Reshaping a minibinder for a Streptomyces PRC-barrel protein

The starting design was a 63-residue minibinder with three helices, modelled with its second helix lying against a PRC-barrel domain-containing protein from Streptomyces.

Target sequence: MTAPRSDAPQRLTGLRVVDVHGTKVGTVQQVYRDDATNAPEWITVRTGLLGLKEPFVPLAGARRTGDELHVPHTRGTIRSAPRIDTTDHLDPSAETRLYDHYGIPRPGASGPG

Starting binder sequence: HMSLPAILAYYFKEMEQFPARGSEEDNDNFLIYFIFYYRNGSPEDRKKALELYEEWKKKKAAQ

A model of the two together, with the target as the first chain:
């Protein structure tokens, strides 16, 4: 019917993930989006030939340059991320564990309004 | 040693620059910065971010 649209996932899939020191970590496999905004929030990274571990990496602090996605975390931190069993969405408790692991300030979750 | 408000101000400034260039790389970076700002900002910050995001989406959809 119509030509391909830019509403498909941004071209993060397939980018080479590079850690804070410039070390290759792996390749972006899946992109997880915020339900309210549809903006990309997390990725999974294929880190080996067998793809047995696909750690979640937050896009917070990341920056794309060419075919590389630079993240402000070490390869060791990424490879030791909490294991999250999911197929198509990331629940709030899993997000909390991931934010804690990466040392990222969580959104104003404290206190009832 | 940047505070959260300073980080948020930096990200908002960067988001404003990305729409002007419009490259695929800029689009990816815009969305990355947007979601961080949106989730970490005050209600007033979120409103500003959504307005910028809607402008950005209109620019992308329009020709």
């Amino acid at each position: 019917m119509t030509a391909p649209r830019s509403d498909a996932p941004q071209r993060l899939t397939g980018l080479r993930v590079v850690d804070v020191h410039g070390t290759k970590v792996g390749t972006v496999q899946q992109v997880y989006r915020d339900d309210a905004t549809n903006a990309p929030e997390w990725i999974t990274v294929r880190t080996g030939l067998l793809g047995l571990k696909e750690p979640f990496v937050p896009l917070a602090g990341a920056r794309r340059t060419g075919d590389e996605l630079h993240v402000p975390h070490t390869r060791g931190t990424i490879r030791s991320a909490p294991r999250i069993d999911t197929t198509d969405h990331l629940d709030p408790s899993a997000e909390t564990r991931l934010y804690d692991h990466y040392g990222i300030p969580r959104p104003g979750a404290s206190g009832p309004g | 040693h940047m505070s959260l408000p300073a980080i948020l101000a930096y990200y908002f400034k960067e988001m404003e620059q990305f729409p002007a260039r419009g490259s695929e790389e800029d689009n990816d970076n815009f969305l990355i910065y947007f979601i961080f700002y949106y989730r970490n900002g005050s209600p007033e910050d979120r409103k500003k971010a959504l307005e910028l995001y809607e402008e950005w989406k209109k620019k992308k959809a329009a020709q």

Near one end of that helix, the binder's Glu25, Asp28 and Asn29 gathered around target Arg64. In the middle, binder Leu31 and Ile32 covered a nonpolar patch, and farther along, binder Arg39 formed salt bridges with target Asp34, Glu41 and Glu95. Every structure and binding outcome described here was computed, not measured. Each variant was made from the running best, initially this design, and compared with it.

Changing binder Glu25 to Gln lowered predicted affinity. The glutamate had rested against target Arg64 and Thr65 and hydrogen-bonded to the backbone of Gly66. With glutamine, the model could not place the binder reliably. The two side chains have nearly the same shape, so the negative charge may matter beside this arginine.

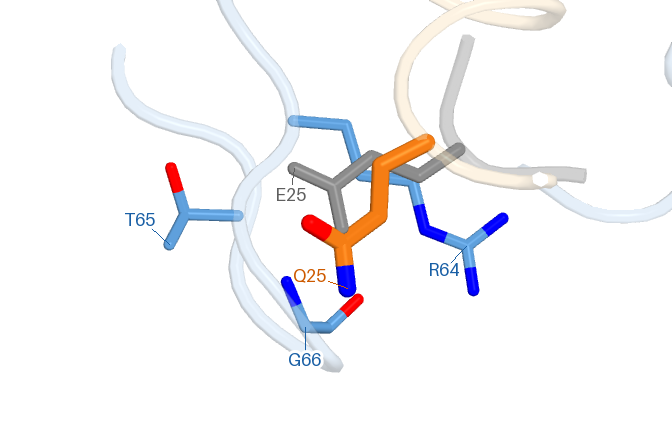
Glu25 to Gln beside target Arg64, Thr65 and Gly66, with the old side chain gray, the new one orange and target residues blue. Throughout, dashed lines are the polar contacts of just the one model drawn; only those that persist from model to model count as bonds in the text.

Leu31 to Phe with Ile32 to Thr was predicted to be damaging. The leucine had touched target Gln10 and Pro40, and the isoleucine target Leu59 and Ala62. No dependable binding arrangement emerged for the variant. A bulky ring might crowd the first site, or a small polar threonine might cover the second poorly.

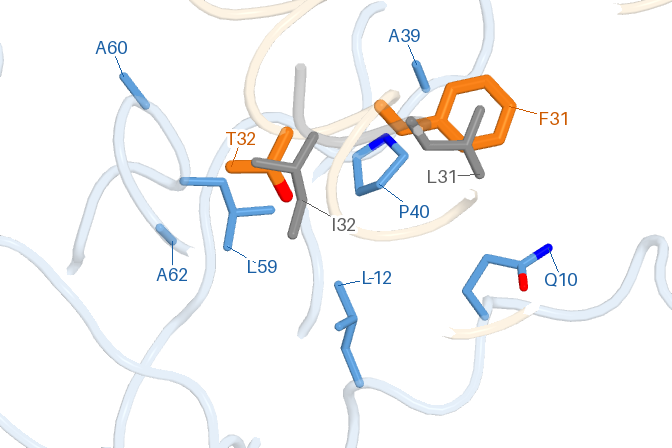
Leu31 to Phe and Ile32 to Thr, overlaid on the earlier pose near target Gln10, Pro40, Leu59 and Ala62.

With Ile35 to Glu, Asn40 to Tyr and Tyr53 to Leu, predicted affinity rose sharply. Binder Asn40 had only grazed the target, whereas tyrosine lay against target Pro105 and Pro107 and hydrogen-bonded to the Pro105 backbone. Aromatic rings often sit well against proline. Binder Glu35 added a hydrogen bond to target Thr37, though it brought negative charge near target Asp34 and Glu41. Binder position 53 lost its contact with target Thr37, and binder Arg39 traded its salt bridge to target Glu95 for a hydrogen bond to Tyr99. The gain cannot be assigned to one substitution, and all three passed into the running best.

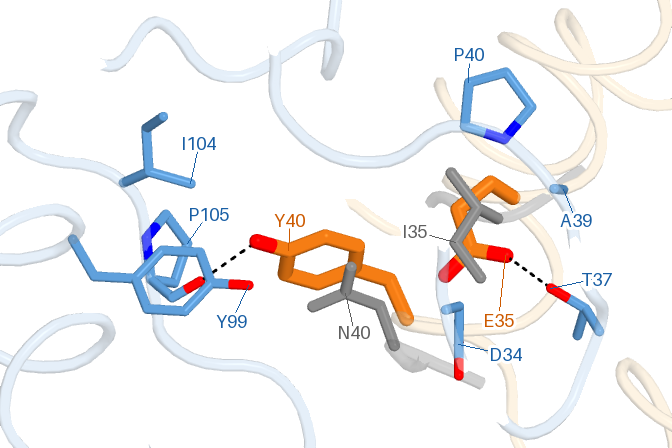
Ile35 to Glu and Asn40 to Tyr, with target Asp34, Thr37, Tyr99 and Pro105.

Shortening Glu35 to Asp was predicted to diminish binding. Aspartate kept its charge close to target Glu41 but lost the contact with target Asp34 and the hydrogen bond to Thr37, suggesting that reach matters here.

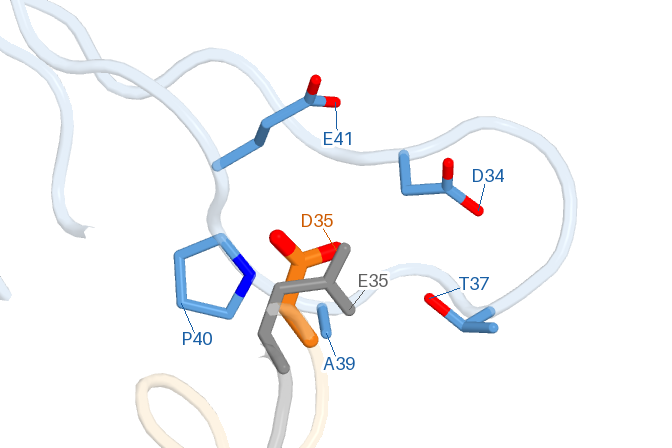
Glu35 to Asp among target Asp34, Thr37, Ala39 and Glu41.

The Phe34 to Tyr variant was less likely to bind, by the model. Both rings leaned on target Thr37. Elsewhere, binder Ile32 gained contact with target Leu12, while binder Glu35 lost contact with target Ala39. These small shifts do not clearly explain the cost of the hydroxyl.

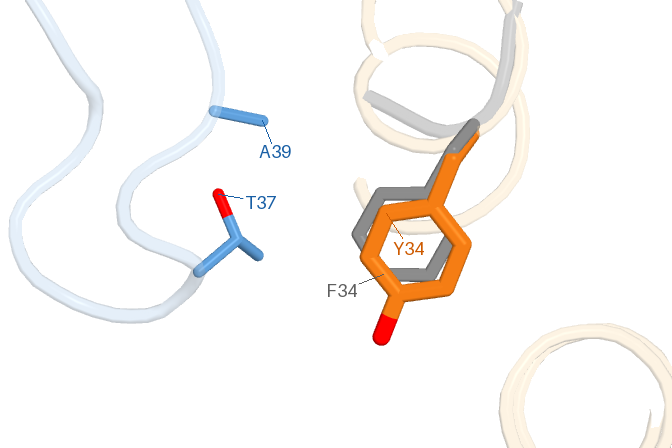
Phe34 to Tyr next to target Thr37 and Ala39.

Combining Asp28 to Trp, Arg39 to Lys and Tyr40 to Asp made predicted affinity fall steeply, leaving the binder's placement uncertain. Binder Asp28 had formed a salt bridge with target Arg64, binder Arg39 had paired with target Asp34 and Glu41, and the tyrosine had covered the target's prolines. Removing an acid, shortening a base or replacing a ring with a charge could each have contributed.

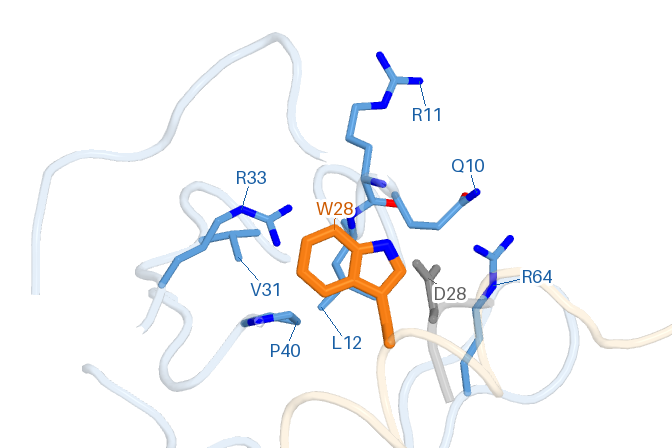
Asp28 to Trp, overlaid on the earlier pose near target Arg11, Leu12 and Arg64.

Trp56 to Phe, in the third helix, was predicted to be advantageous and joined the running best. Neither ring made lasting contact with the target. However, binder Glu24 gained a salt bridge to target Arg11, and binder Ile32 reached target Leu12. The smaller ring may have let the helices settle differently.

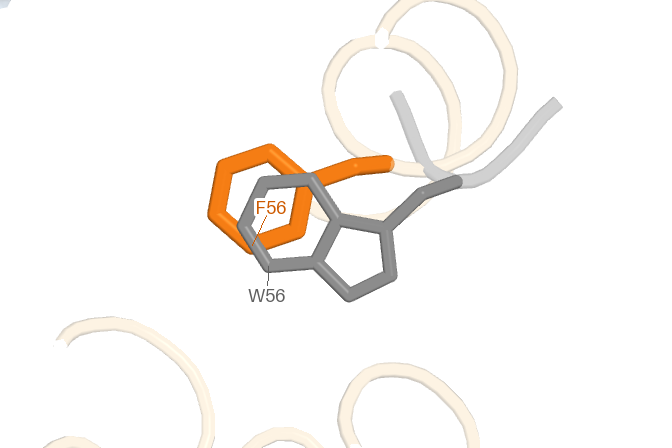
Trp56 to Phe, with no target residue near enough to draw.

Ala6 to Ser, Phe18 to Tyr and Glu35 to Ala together were predicted to be highly damaging. Binder position 6 stayed off the interface, while position 18 lost its contact with target Arg63. Binder Ala35 touched only target Ala39, giving up Asp34, Thr37 and Glu41. The salt bridge from binder Glu14 to target Arg63 also disappeared, so the harm may have had several sources.

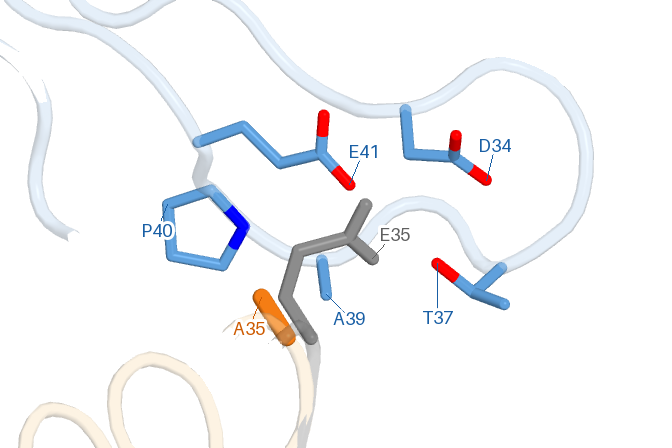
Glu35 to Ala with target Asp34, Thr37, Ala39 and Glu41.

A variant carrying Ile32 to Tyr, Tyr33 to Val and Arg39 to Phe was far less likely to bind, by the model, which found no convincing fit. The isoleucine had nestled among target Leu12, Leu59 and Ala62, where tyrosine may be too large. Valine cannot reproduce the old hydrogen bond to target Arg63, nor phenylalanine the salt bridges to target Asp34 and Glu41.

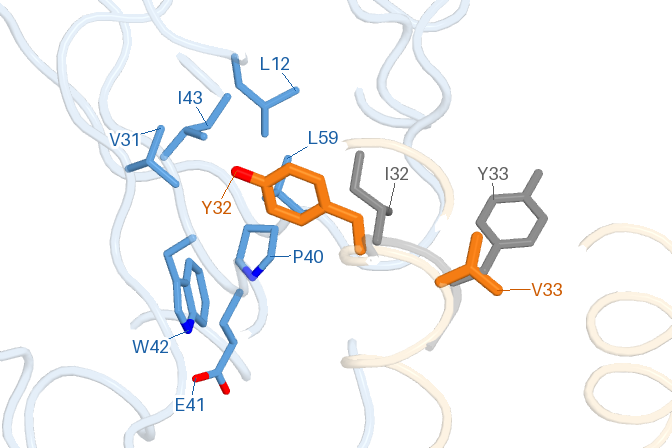
Ile32 to Tyr and Tyr33 to Val, overlaid on the earlier pose near target Leu12, Pro40 and Leu59.

Phe18 to Gln, Glu25 to Gln and Arg39 to Tyr were predicted to diminish binding greatly. The original residues had met target Arg63, the Arg64 to Gly66 stretch and the Asp34 and Glu41 pair, respectively. The new complex was too uncertain to interpret. Binder Gln25 had already been unfavorable alone, and removing the charge at position 39 plausibly added to the loss.

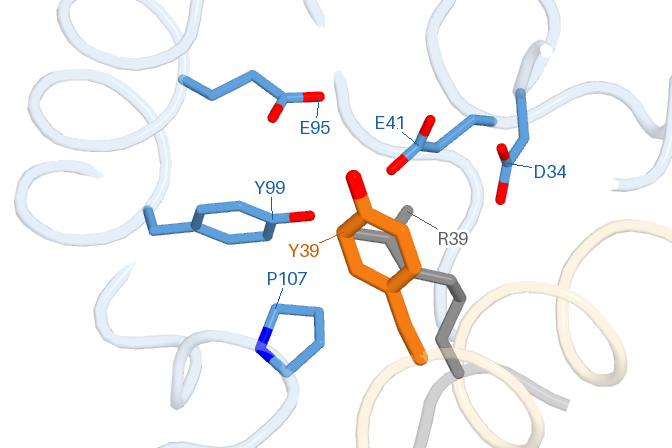
Arg39 to Tyr, overlaid on the earlier pose near target Asp34, Glu41 and Glu95.

When Phe18 to Tyr and Glu35 to Ala came with Tyr40 to Asn, predicted affinity fell a long way. Binder Tyr18 again missed target Arg63, and the alanine only brushed the surface. The asparagine still touched target Pro107 but lost the backbone hydrogen bond to Pro105. Thinner contact at all three sites probably contributed.

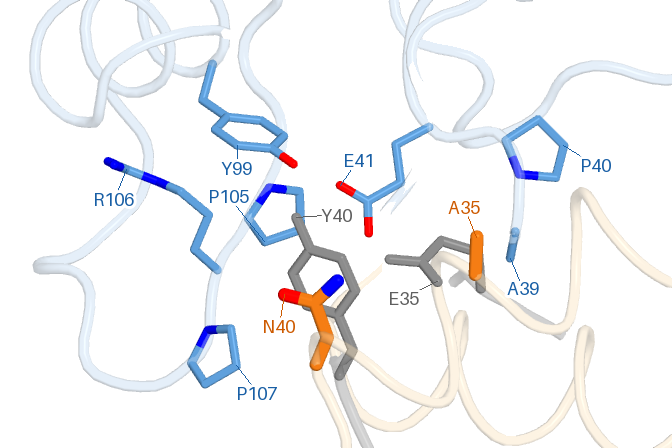
Glu35 to Ala and Tyr40 to Asn, with target Ala39, Glu41, Pro105 and Pro107.

Glu16 to Gln with Ala49 to Gly was predicted to boost binding, and both were carried forward. Neither position held a persistent target contact before or after. The interface does not explain the gain: binder Tyr11 lost its hydrogen bond to target Gly61, binder Glu24 lost its salt bridge to target Arg11, and binder Lys60 came near that same positive arginine.

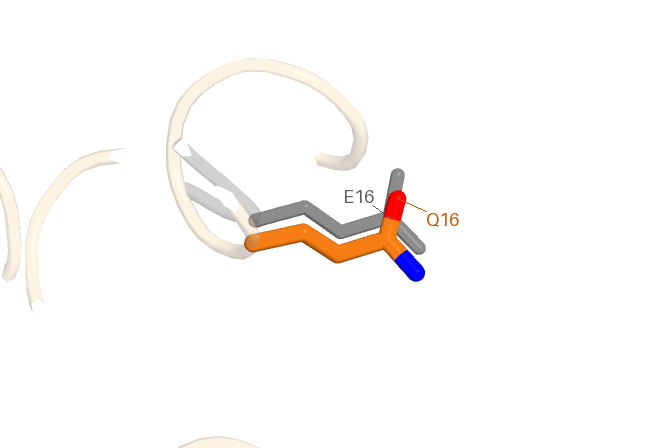
Glu16 to Gln, with no target residue within drawing distance.

Phe18 to Ile plus Glu25 to Arg made the design much less likely to bind, by the model, and no trustworthy pose was found. The phenylalanine had only skimmed target Arg63, while the glutamate still held the target's Arg64 to Gly66 stretch. Reversing the charge there is the likelier cause, though it was not tested alone.

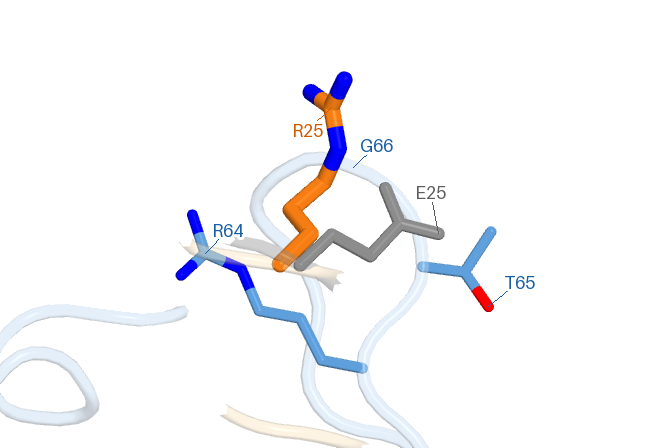
Glu25 to Arg beside target Arg64, Thr65 and Gly66.

The combination of Glu35 to Ala, Tyr40 to Arg and Phe56 to Lys was predicted to be severely damaging. The new arginine preserved the hydrogen bond to the target's Pro105 backbone, and the lysine stayed off the interface, but the alanine hardly reached the target. Binder Glu14 and Tyr33 lost their polar links to target Arg63, and binder Arg39 switched a salt bridge from target Asp34 to Glu95. An underfilled position 35 was again a suspect.

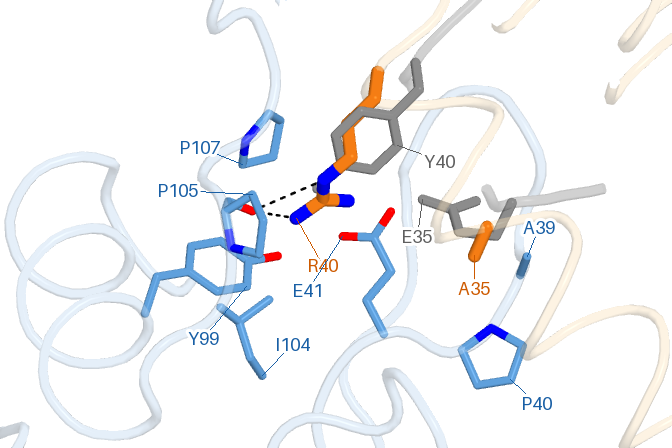
Tyr40 to Arg and Glu35 to Ala near target Glu41, Pro105 and Pro107, with the old binder overlaid on the new pose.

Lys60 to Ala left predicted affinity about the same and was not kept. It removed a positive charge near target Arg11 and made no contact in its place. Any repulsion from the flexible lysine was probably minor.

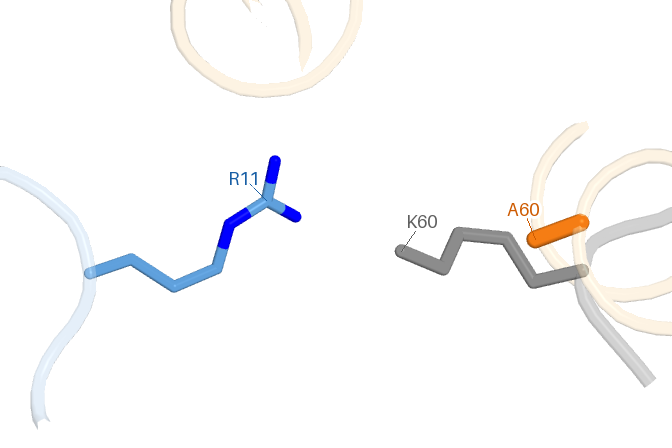
Lys60 to Ala near target Arg11.

After Pro19 to Lys, predicted affinity rose, and the variant became the running best. Neither residue consistently touched the target, and the only new encounter put binder Arg21 near the similarly charged target Arg63. The contacts offer no explanation, though replacing proline may have relaxed the binder's backbone.

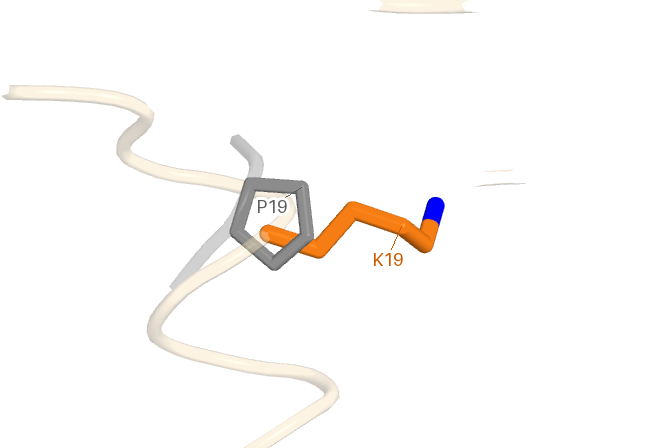
Pro19 to Lys, with no target residue close enough to show.

Phe34 to Thr with Tyr40 to Met reduced predicted affinity. Threonine lost the phenyl ring's contacts with target Thr37 and Ala39. Methionine stayed against target Pro107 but gave up the hydrogen bond to Pro105. New contacts from binder Leu31, Tyr38 and Leu53 apparently did not compensate.

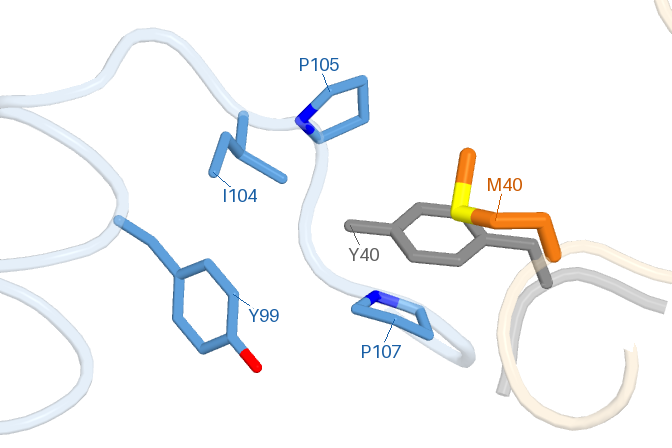
Tyr40 to Met among target Tyr99, Ile104, Pro105 and Pro107.

Glu35 to Ile with Tyr40 to Trp was predicted to be tolerated, with no clear gain, so the running best stood. Isoleucine kept the packing and removed a charge beside the target's acids, but lost the hydrogen bond to target Thr37. Tryptophan retained the bond to target Pro105 and spread onto Ala60, Tyr99 and Ile104. Gains and losses may have cancelled.

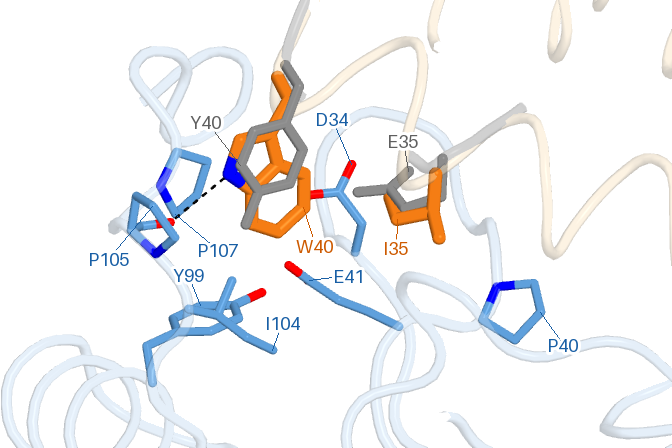
Glu35 to Ile and Tyr40 to Trp, with target Asp34, Glu41, Tyr99, Ile104 and Pro105.

The best design overall carried Glu16 to Gln, Pro19 to Lys, Ile35 to Glu, Asn40 to Tyr, Ala49 to Gly, Tyr53 to Leu and Trp56 to Phe. Its interface was modelled with confidence, and its predicted binding was far better than the start's.

Final binder sequence: HMSLPAILAYYFKEMQQFKARGSEEDNDNFLIYFEFYYRYGSPEDRKKGLELLEEFKKKKAAQ

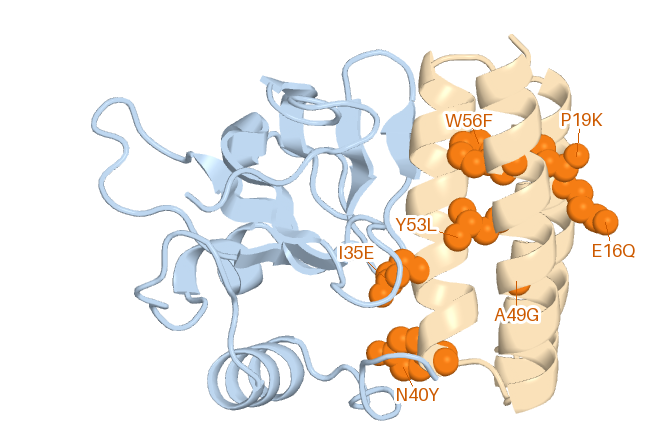
The final complex, with the target pale blue, the binder pale orange and side chains that differ from the start as orange spheres.

Against this target, the predictions favor a helix with an acidic end, a nonpolar middle and an arginine beyond it. On the binder, that means Glu25 and Asp28 beside target Arg64, aliphatic Leu31 and Ile32 over the central patch, Phe34 against target Thr37, and Arg39 facing target Asp34 and Glu41. Binder Glu14 and Tyr33 add polar links to target Arg63. Of these positions, only 25 and 34 were changed alone, so the other preferences are less certain.

Binder position 35 appears to need enough bulk, as in glutamate or isoleucine, and position 40 an aromatic hydrogen-bond donor, tyrosine or tryptophan, for the target's Pro105 backbone. The predictions argue against neutralizing or reversing the charge at 25, adding a hydroxyl at 34, shortening 35 or replacing Arg39. They also favor exploring positions away from the interface, where some substitutions raised predicted affinity without any steady contact of their own.